Designing a minibinder against a transglycosylase SLT domain-containing protein

The target is a transglycosylase SLT domain-containing protein from a Gemmatimonadota bacterium, and the binder is a minibinder of 72 residues.

Target sequence: MWNAGRSRAAAALLCVLAPGALEAQSGKSDEAAFLRAVGEHFATPPGEVMVLSRWDLSTAEIPVVLRLATRAGVPPDVVVAQRRRGASWLEIARTYSVHAGDFHVPINGSAGFLAAVYARFEARVASEWRDVSLSDEELVGLVNVRFLSRSLGVPASSVLSELGGGDVVAAYIRLSGRY

Starting binder sequence: MSSSSFSSSSSQNRLIRRLFKEFYEAAKKSGISEEIVYEVFLEMMEEPPLEESKFEEYLKELLERAKRKASQ

Computed backbone of the complex, before any changes:
Amino acid sequence: MWNAGRSRAAAALLCVLAPGALEAQSGKSDEAAFLRAVGEHFATPPGEVMVLSRWDLSTAEIPVVLRLATRAGVPPDVVVAQRRRGASWLEIARTYSVHAGDFHVPINGSAGFLAAVYARFEARVASEWRDVSLSDEELVGLVNVRFLSRSLGVPASSVLSELGGGDVVAAYIRLSGRY
Amino acid sequence: MSSSSFSSSSSQNRLIRRLFKEFYEAAKKSGISEEIVYEVFLEMMEEPPLEESKFEEYLKELLERAKRKASQ
Repeated sequence: MWNAGRSRAAAALLCVLAPGALEAQSGKSDEAAFLRAVGEHFATPPGEVMVLSRWDLSTAEIPVVLRLATRAGVPPDVVVAQRRRGASWLEIARTYSVHAGDFHVPINGSAGFLAAVYARFEARVASEWRDVSLSDEELVGLVNVRFLSRSLGVPASSVLSELGGGDVVAAYIRLSGRY
Repeated sequence: MSSSSFSSSSSQNRLIRRLFKEFYEAAKKSGISEEIVYEVFLEMMEEPPLEESKFEEYLKELLERAKRKASQ
């Protein structure tokens, strides 16, 4: 006979930070601010935004899911299911009669990292923009340029200069602190 | 398909929605800002997949974390 007396779980959450320890919790504040702005912009219940943050999606892809779900009148889970089956963002959009031209954002000035996209649009009259090809990255970029510009009330060209194909959360924070 | 054929991802989504809804409403009644609610919930989402049997433990922990942040 053996006695395995387990005493308590005293969750004394006192932690002493070692020099150079990561401040991981501060990064969640920036992400939380971004996701709250996303939820407000797309009129999406906060619980739904939290579900989306759990999927194997980049944070920049959450506005894409919500824009498509809103345009289609379907729950975001439906859009996510299509993505997880391997469809490109443009292919998913087309199933809801959303075409490349619907992602165009008017700009004054440099198109930045989306210069090739804007060249493709400008090579055509607007009635032909449905035939423009967009990669996933290009479509995600256009959606976030529009979202950030409208959410923050800043010019799309300023958003383009801050995004640079990089971290959308960091761009949001820098733009919101500057404007 | 029926609800019993849901993947573990589907049951996680239902649990997350329910947990956030109850946390959000309780925090709102306590005057805690929406910003703190989002931040605290995202912090918890970094942990392992949620277990439905621990729902009340999660809700209690979320509210305690939110109250601590709100008092800063």

Every effect on binding described here comes from a computed interface score rather than an experiment, and the structures are computer models too.

The first variant carries S8L, a replacement in the loop ahead of the binder's first helix. It is predicted to impair binding, so the starting design remains the best so far. S8 has no steady contact with the target, and L8 gains only a light touch on target residues W55 and R54. Meanwhile I16, on helix 1, loses its contacts with target M50 and R54. The added leucine probably costs more than it brings, because it comes with the loss of an established hydrophobic contact.

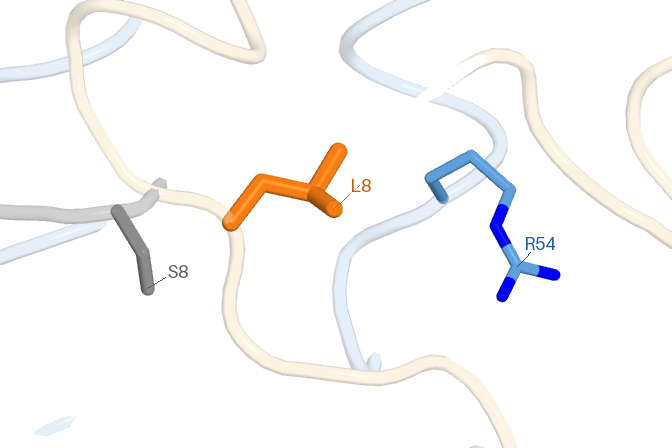
Close-up of S8L, with the old binder laid onto the new pose: old side chain gray, new one orange, target residue R54 blue. The close-ups each come from a single predicted structure, whose polar contacts are dashed; the text counts only contacts that most of the models share.

The next variant combines E39D on helix 2 with E47Y in the loop that follows. It is expected to be a much weaker binder, and the starting design is kept. In that design E39 lies against target K28 and S29, while E47 only grazes target R54. With both replacements in place, the model no longer places either residue reliably. Aspartate keeps the negative charge of glutamate but is shorter, so it may reach K28 less well. The two changes were made together, so the loss can't be assigned to either.

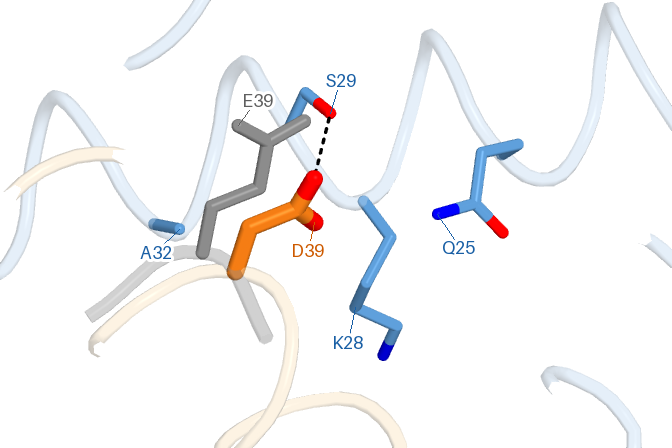
Close-up of E39D, with target residues Q25, K28, S29 and A32.

L42F changes a residue in the middle of helix 2. The variant underperforms badly in silico, and the starting design stays in place. L42 nestles among target residues E31, A32, L35 and M50, a largely hydrophobic patch. Phenylalanine is hydrophobic too, but its position against the target can't be modelled with confidence. Since polarity hardly changes, the likelier problem is size: the bulkier aromatic ring may not fit where leucine does.

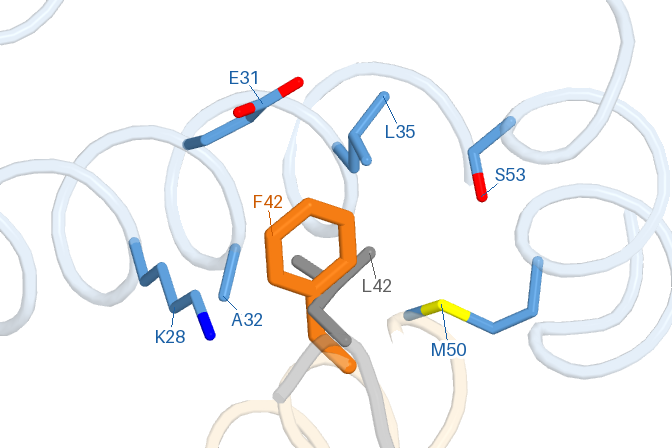
Close-up of L42F, with target residues K28, E31, A32, L35, M50 and S53.

R17E reverses the charge of a helix 1 residue. Predicted affinity decreases, and the starting design is still the best so far. R17 forms salt bridges with target E48 and D77 and also lies against V51. E17 touches G47 instead and sits near E48, a residue of the same charge, and the whole pose shifts. Repulsion between the two acids, in place of attraction, is the probable reason.

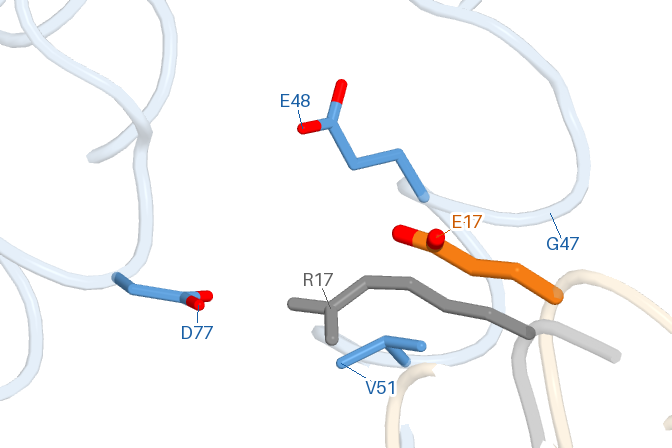
Close-up of R17E, with target residues G47, E48, V51 and D77.

R17H tries a different side chain at the same position. This variant is also predicted to bind less well than the starting design, which is retained. H17 rests against target G47 and E48, but both salt bridges are gone. Binder N13 picks up a hydrogen bond to target D77, while E43 lets go of target K28. Histidine is shorter than arginine and much less reliably charged, so it is probably a poor substitute beside two acids.

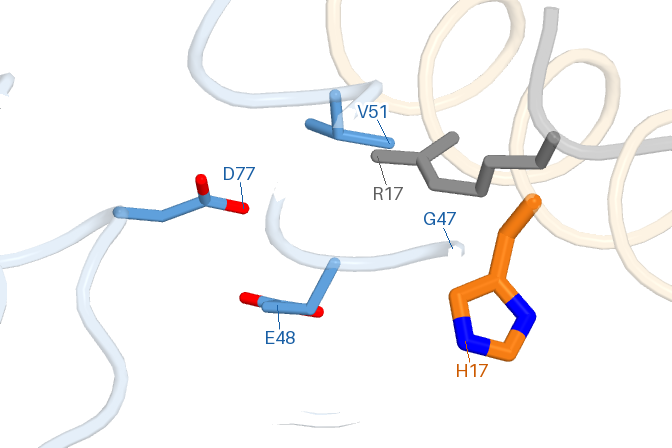
Close-up of R17H, with target residues G47, E48, V51 and D77.

The following variant pairs R17H with E35V, the latter on helix 2. Together they are predicted to be harmful, and the starting design carries on unchanged. H17 again swaps its salt bridges for contact with target G47 and E48. E35 has only slight contact with target A32 and R36, whereas V35 settles against A33. R17H is predicted to weaken binding by itself, and this small hydrophobic contact evidently doesn't make up for it. What E35V does alone remains open.

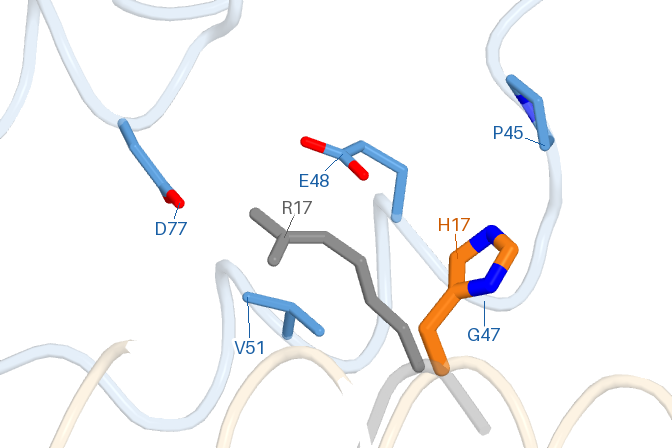
Close-up of R17H in the variant that also carries E35V, with target residues P45, G47, E48, V51 and D77.

Y38W exchanges one aromatic residue for a larger one on helix 2. It outperforms the starting design in silico and becomes the best design so far. Y38 touches target A32, L35, R36, P46 and M50. W38 keeps all of these but A32 and adds V49, while neighboring L42 gains contact with target K28. The broader hydrophobic surface of tryptophan plausibly suits this patch, where nonpolar residues lie next to an arginine.

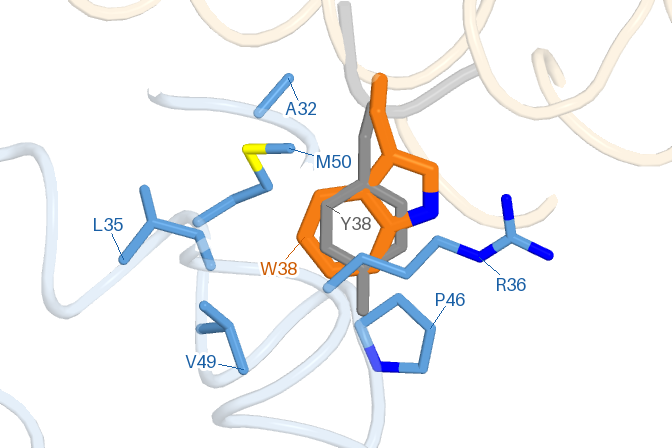
Close-up of Y38W, with target residues A32, L35, R36, P46, V49 and M50.

E46D, at the end of helix 2, is now joined by R68E on helix 3. The pair is predicted to improve binding, and both replacements are carried forward in the new best design. D46 preserves the salt bridge that E46 makes with target K28. Residue 68 has no steady contact with the target either before or after its charge is reversed. The listed contacts therefore don't explain the gain, and it can't be credited to one replacement over the other.

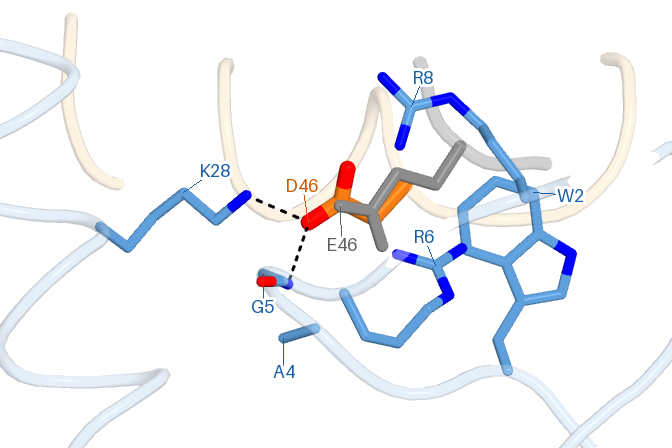
Close-up of E46D, with target residues W2, A4, G5, R6, R8 and K28.

L42M and M45Q alter two helix 2 residues at once. The variant is expected to be a far weaker binder, so the best design so far is unchanged. M42 keeps its contacts with target E31, A32, L35 and M50, but trades K28 for S53. Q45 retains the backbone hydrogen bond to R54 that M45 makes, and its side chain adds hydrogen bonds to S53, R54 and the backbone of M50. On contacts alone this looks favorable, so they don't account for the large predicted loss. Nor is it clear which replacement is responsible.

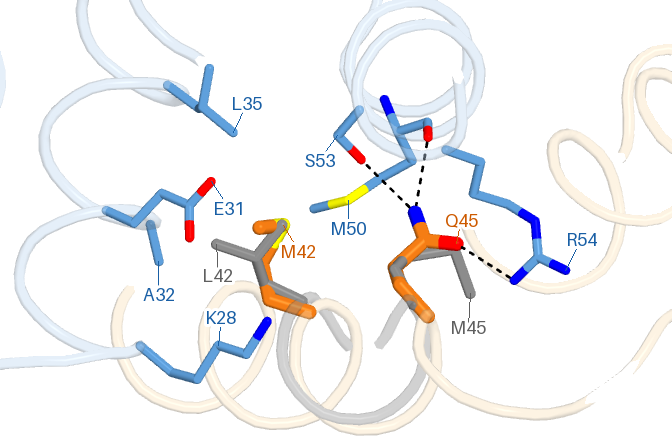
Close-up of L42M and M45Q, with target residues K28, E31, A32, L35, M50, S53 and R54.

D46N removes the charge from the aspartate introduced earlier, leaving a side chain of nearly the same size. Predicted affinity decreases, and D46 is kept. The salt bridge to target K28 disappears, and N46 has only faint contact with target W2 and R54. The pose shifts as well: L42 and E43 both lose K28, while L50 gains contact with R54. Because the two side chains are so alike in size, the missing negative charge is the most plausible cause.

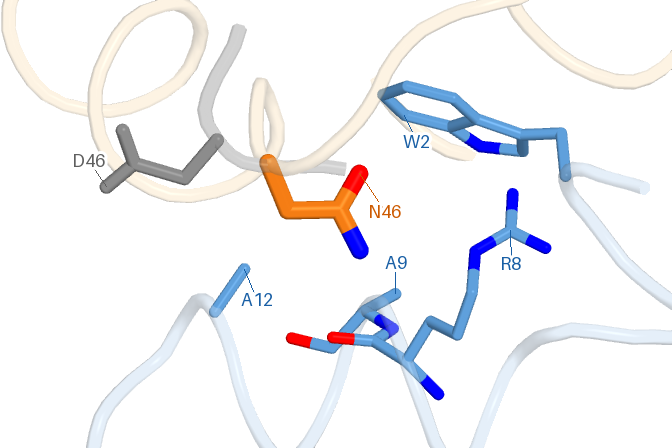
Close-up of D46N, with the old binder laid onto the new pose and target residues W2, R8, A9 and A12.

I16H places a polar ring at a hydrophobic position on helix 1. It is predicted to be very harmful, and the best design so far stands. I16 lies against target M50, V51 and R54, but H16 holds on to R54 alone. The pose moves, and E47 loses its backbone hydrogen bond to R54. Histidine is probably too polar to replace isoleucine beside M50 and V51.

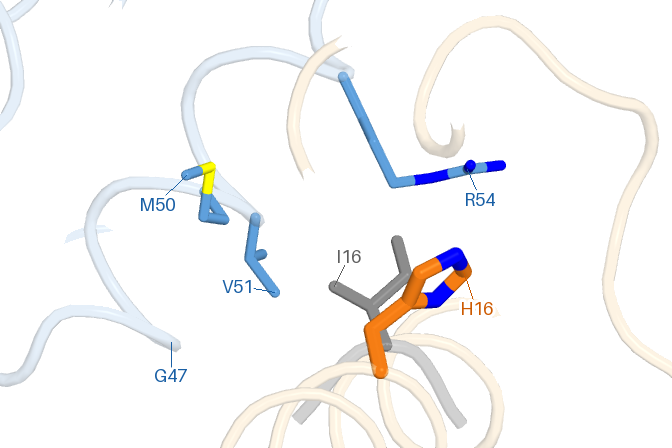
Close-up of I16H, with target residues G47, M50, V51 and R54.

E35L replaces an acid on helix 2 with a hydrophobic residue. The variant is predicted to be harmless, neither better nor worse in any clear way, and E35 is retained. In the current best design E35 forms a salt bridge with target R36. L35 gives that up and lies against A33 and R36, and neighboring E34 loses its own salt bridge to R36. The new hydrophobic contact may roughly offset the lost charge pairing.

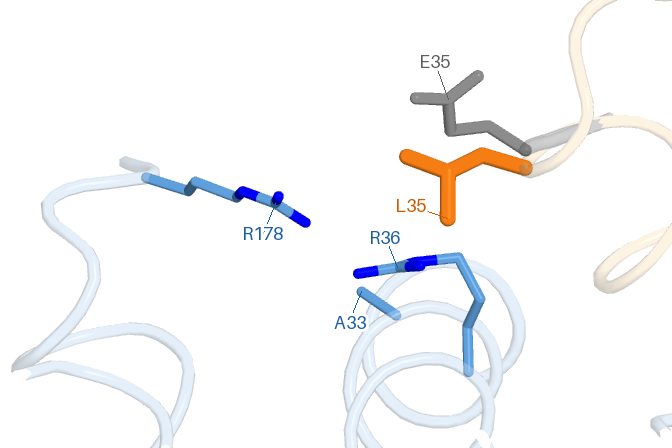
Close-up of E35L, with target residues A33, R36 and R178.

E25K on helix 1 is combined with M45L on helix 2. Predicted binding is about level with the best design so far, which is not replaced. Residue 25 has no steady contact with the target as glutamate or as lysine. M45 contacts target R54 and hydrogen-bonds to it through its backbone; L45 touches M50 and R54 without that bond. L42 also loses E31, and E47 loses its backbone hydrogen bond to R54. Leucine and methionine are both hydrophobic, which may help to keep the balance, though the two replacements weren't separated.

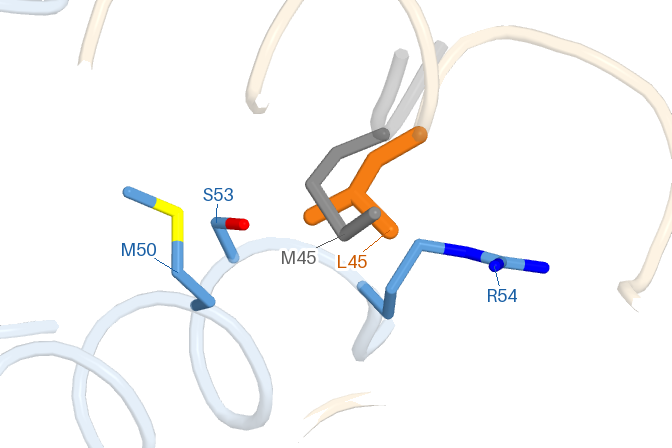
Close-up of M45L, with target residues M50, S53 and R54.

I16P returns to the hydrophobic position on helix 1. The variant is expected to bind far more weakly, and I16 stays. The contacts of I16 with target M50, V51 and R54 can't be placed with any confidence once proline is there. Proline disfavors the interior of a helix, so the replacement probably disturbs the helix itself as well as removing a good hydrophobic side chain.

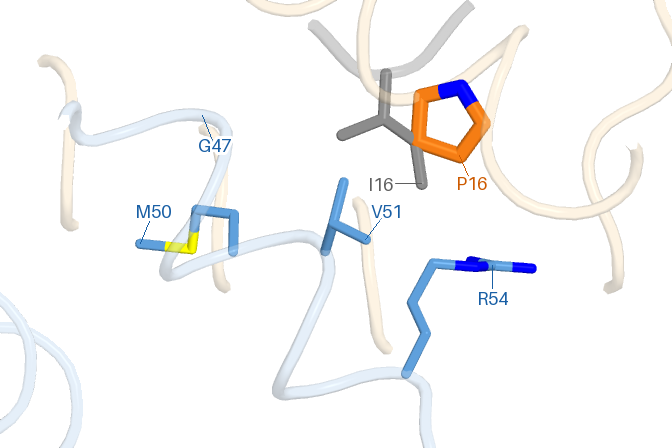
Close-up of I16P, with target residues G47, M50, V51 and R54.

E43Q neutralizes an acid on helix 2 while keeping its size. No real change in binding is predicted, and the best design so far keeps E43. Glutamate and glutamine both rest against target K28, and E43 isn't modelled in a salt bridge with it. Contact at this point thus seems to matter more than charge.

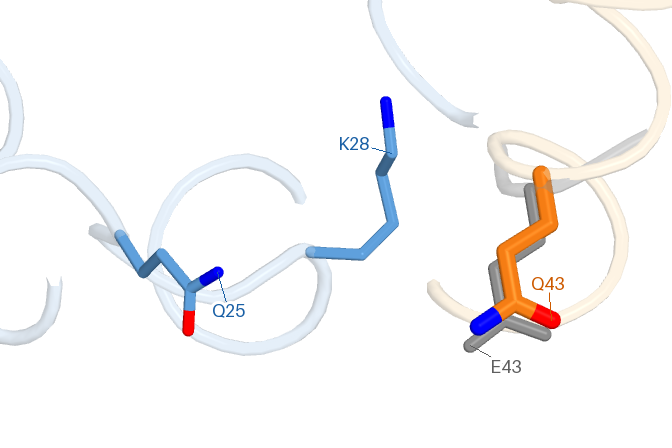
Close-up of E43Q, with target residues Q25 and K28.

Y24E puts an acid in place of an aromatic residue on helix 1. It is predicted to improve binding, and it joins Y38W, E46D and R68E in the new best design. Neither Y24 nor E24 has steady contact with the target, and E34 even loses its salt bridge to target R36. Nothing in the contacts explains the gain.

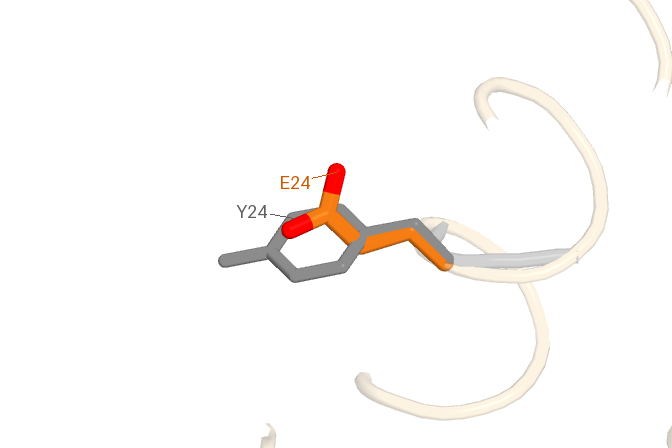
Close-up of Y24E, with the old binder laid onto the new pose and no target residue close enough to be drawn.

F20M swaps an aromatic residue on helix 1 for a flexible hydrophobic one. The variant is predicted to perform about as well as the best design so far, and F20 is kept. Both side chains lie against target P46, G47 and M50. Nearby, R17 regains V51 and a salt bridge with D77 but loses G47. Hydrophobic character seems to be enough here, without a need for an aromatic ring.

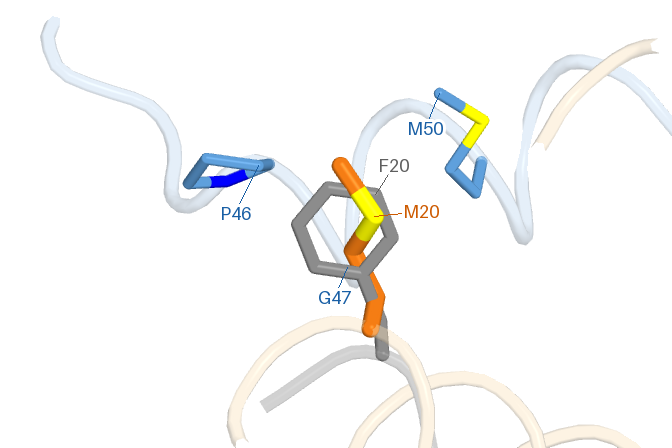
Close-up of F20M, with target residues P46, G47 and M50.

The best design overall therefore carries Y24E, Y38W, E46D and R68E, and it is predicted to bind much better than the starting design.

Final binder sequence: MSSSSFSSSSSQNRLIRRLFKEFEEAAKKSGISEEIVWEVFLEMMDEPPLEESKFEEYLKELLERAKEKASQ

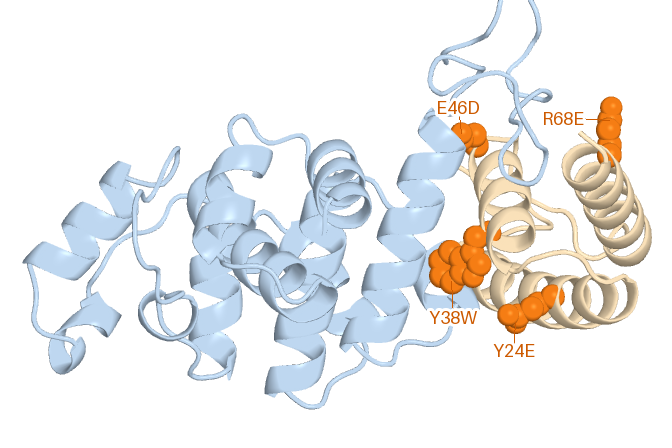
The whole final complex, with the target pale blue, the binder pale orange and the side chains that differ from the start shown as orange spheres.

The predictions favor a binder that sets two helices against this target, with a hydrophobic core and charges matched around it. At position 16, isoleucine suits target M50 and V51, and both a polar ring and proline are to be avoided. Position 42 favors leucine: phenylalanine is predicted to do badly, and so is methionine, though only alongside M45Q. Position 38 wants a large aromatic side chain, with tryptophan ahead of tyrosine, while position 20 accepts either phenylalanine or methionine.

Arginine belongs at position 17, facing the acidic E48 and D77; glutamate and histidine are both predicted to be worse. An acid at position 46 pairs with target K28, and losing its charge is expected to hurt. Whether aspartate is better there than glutamate is unsettled, because E46D arrived with R68E. Positions 35 and 43 are more tolerant, since leucine and glutamine respectively change little. Y24E is a reminder that a replacement away from the interface can also raise predicted affinity, even when the contacts don't show why.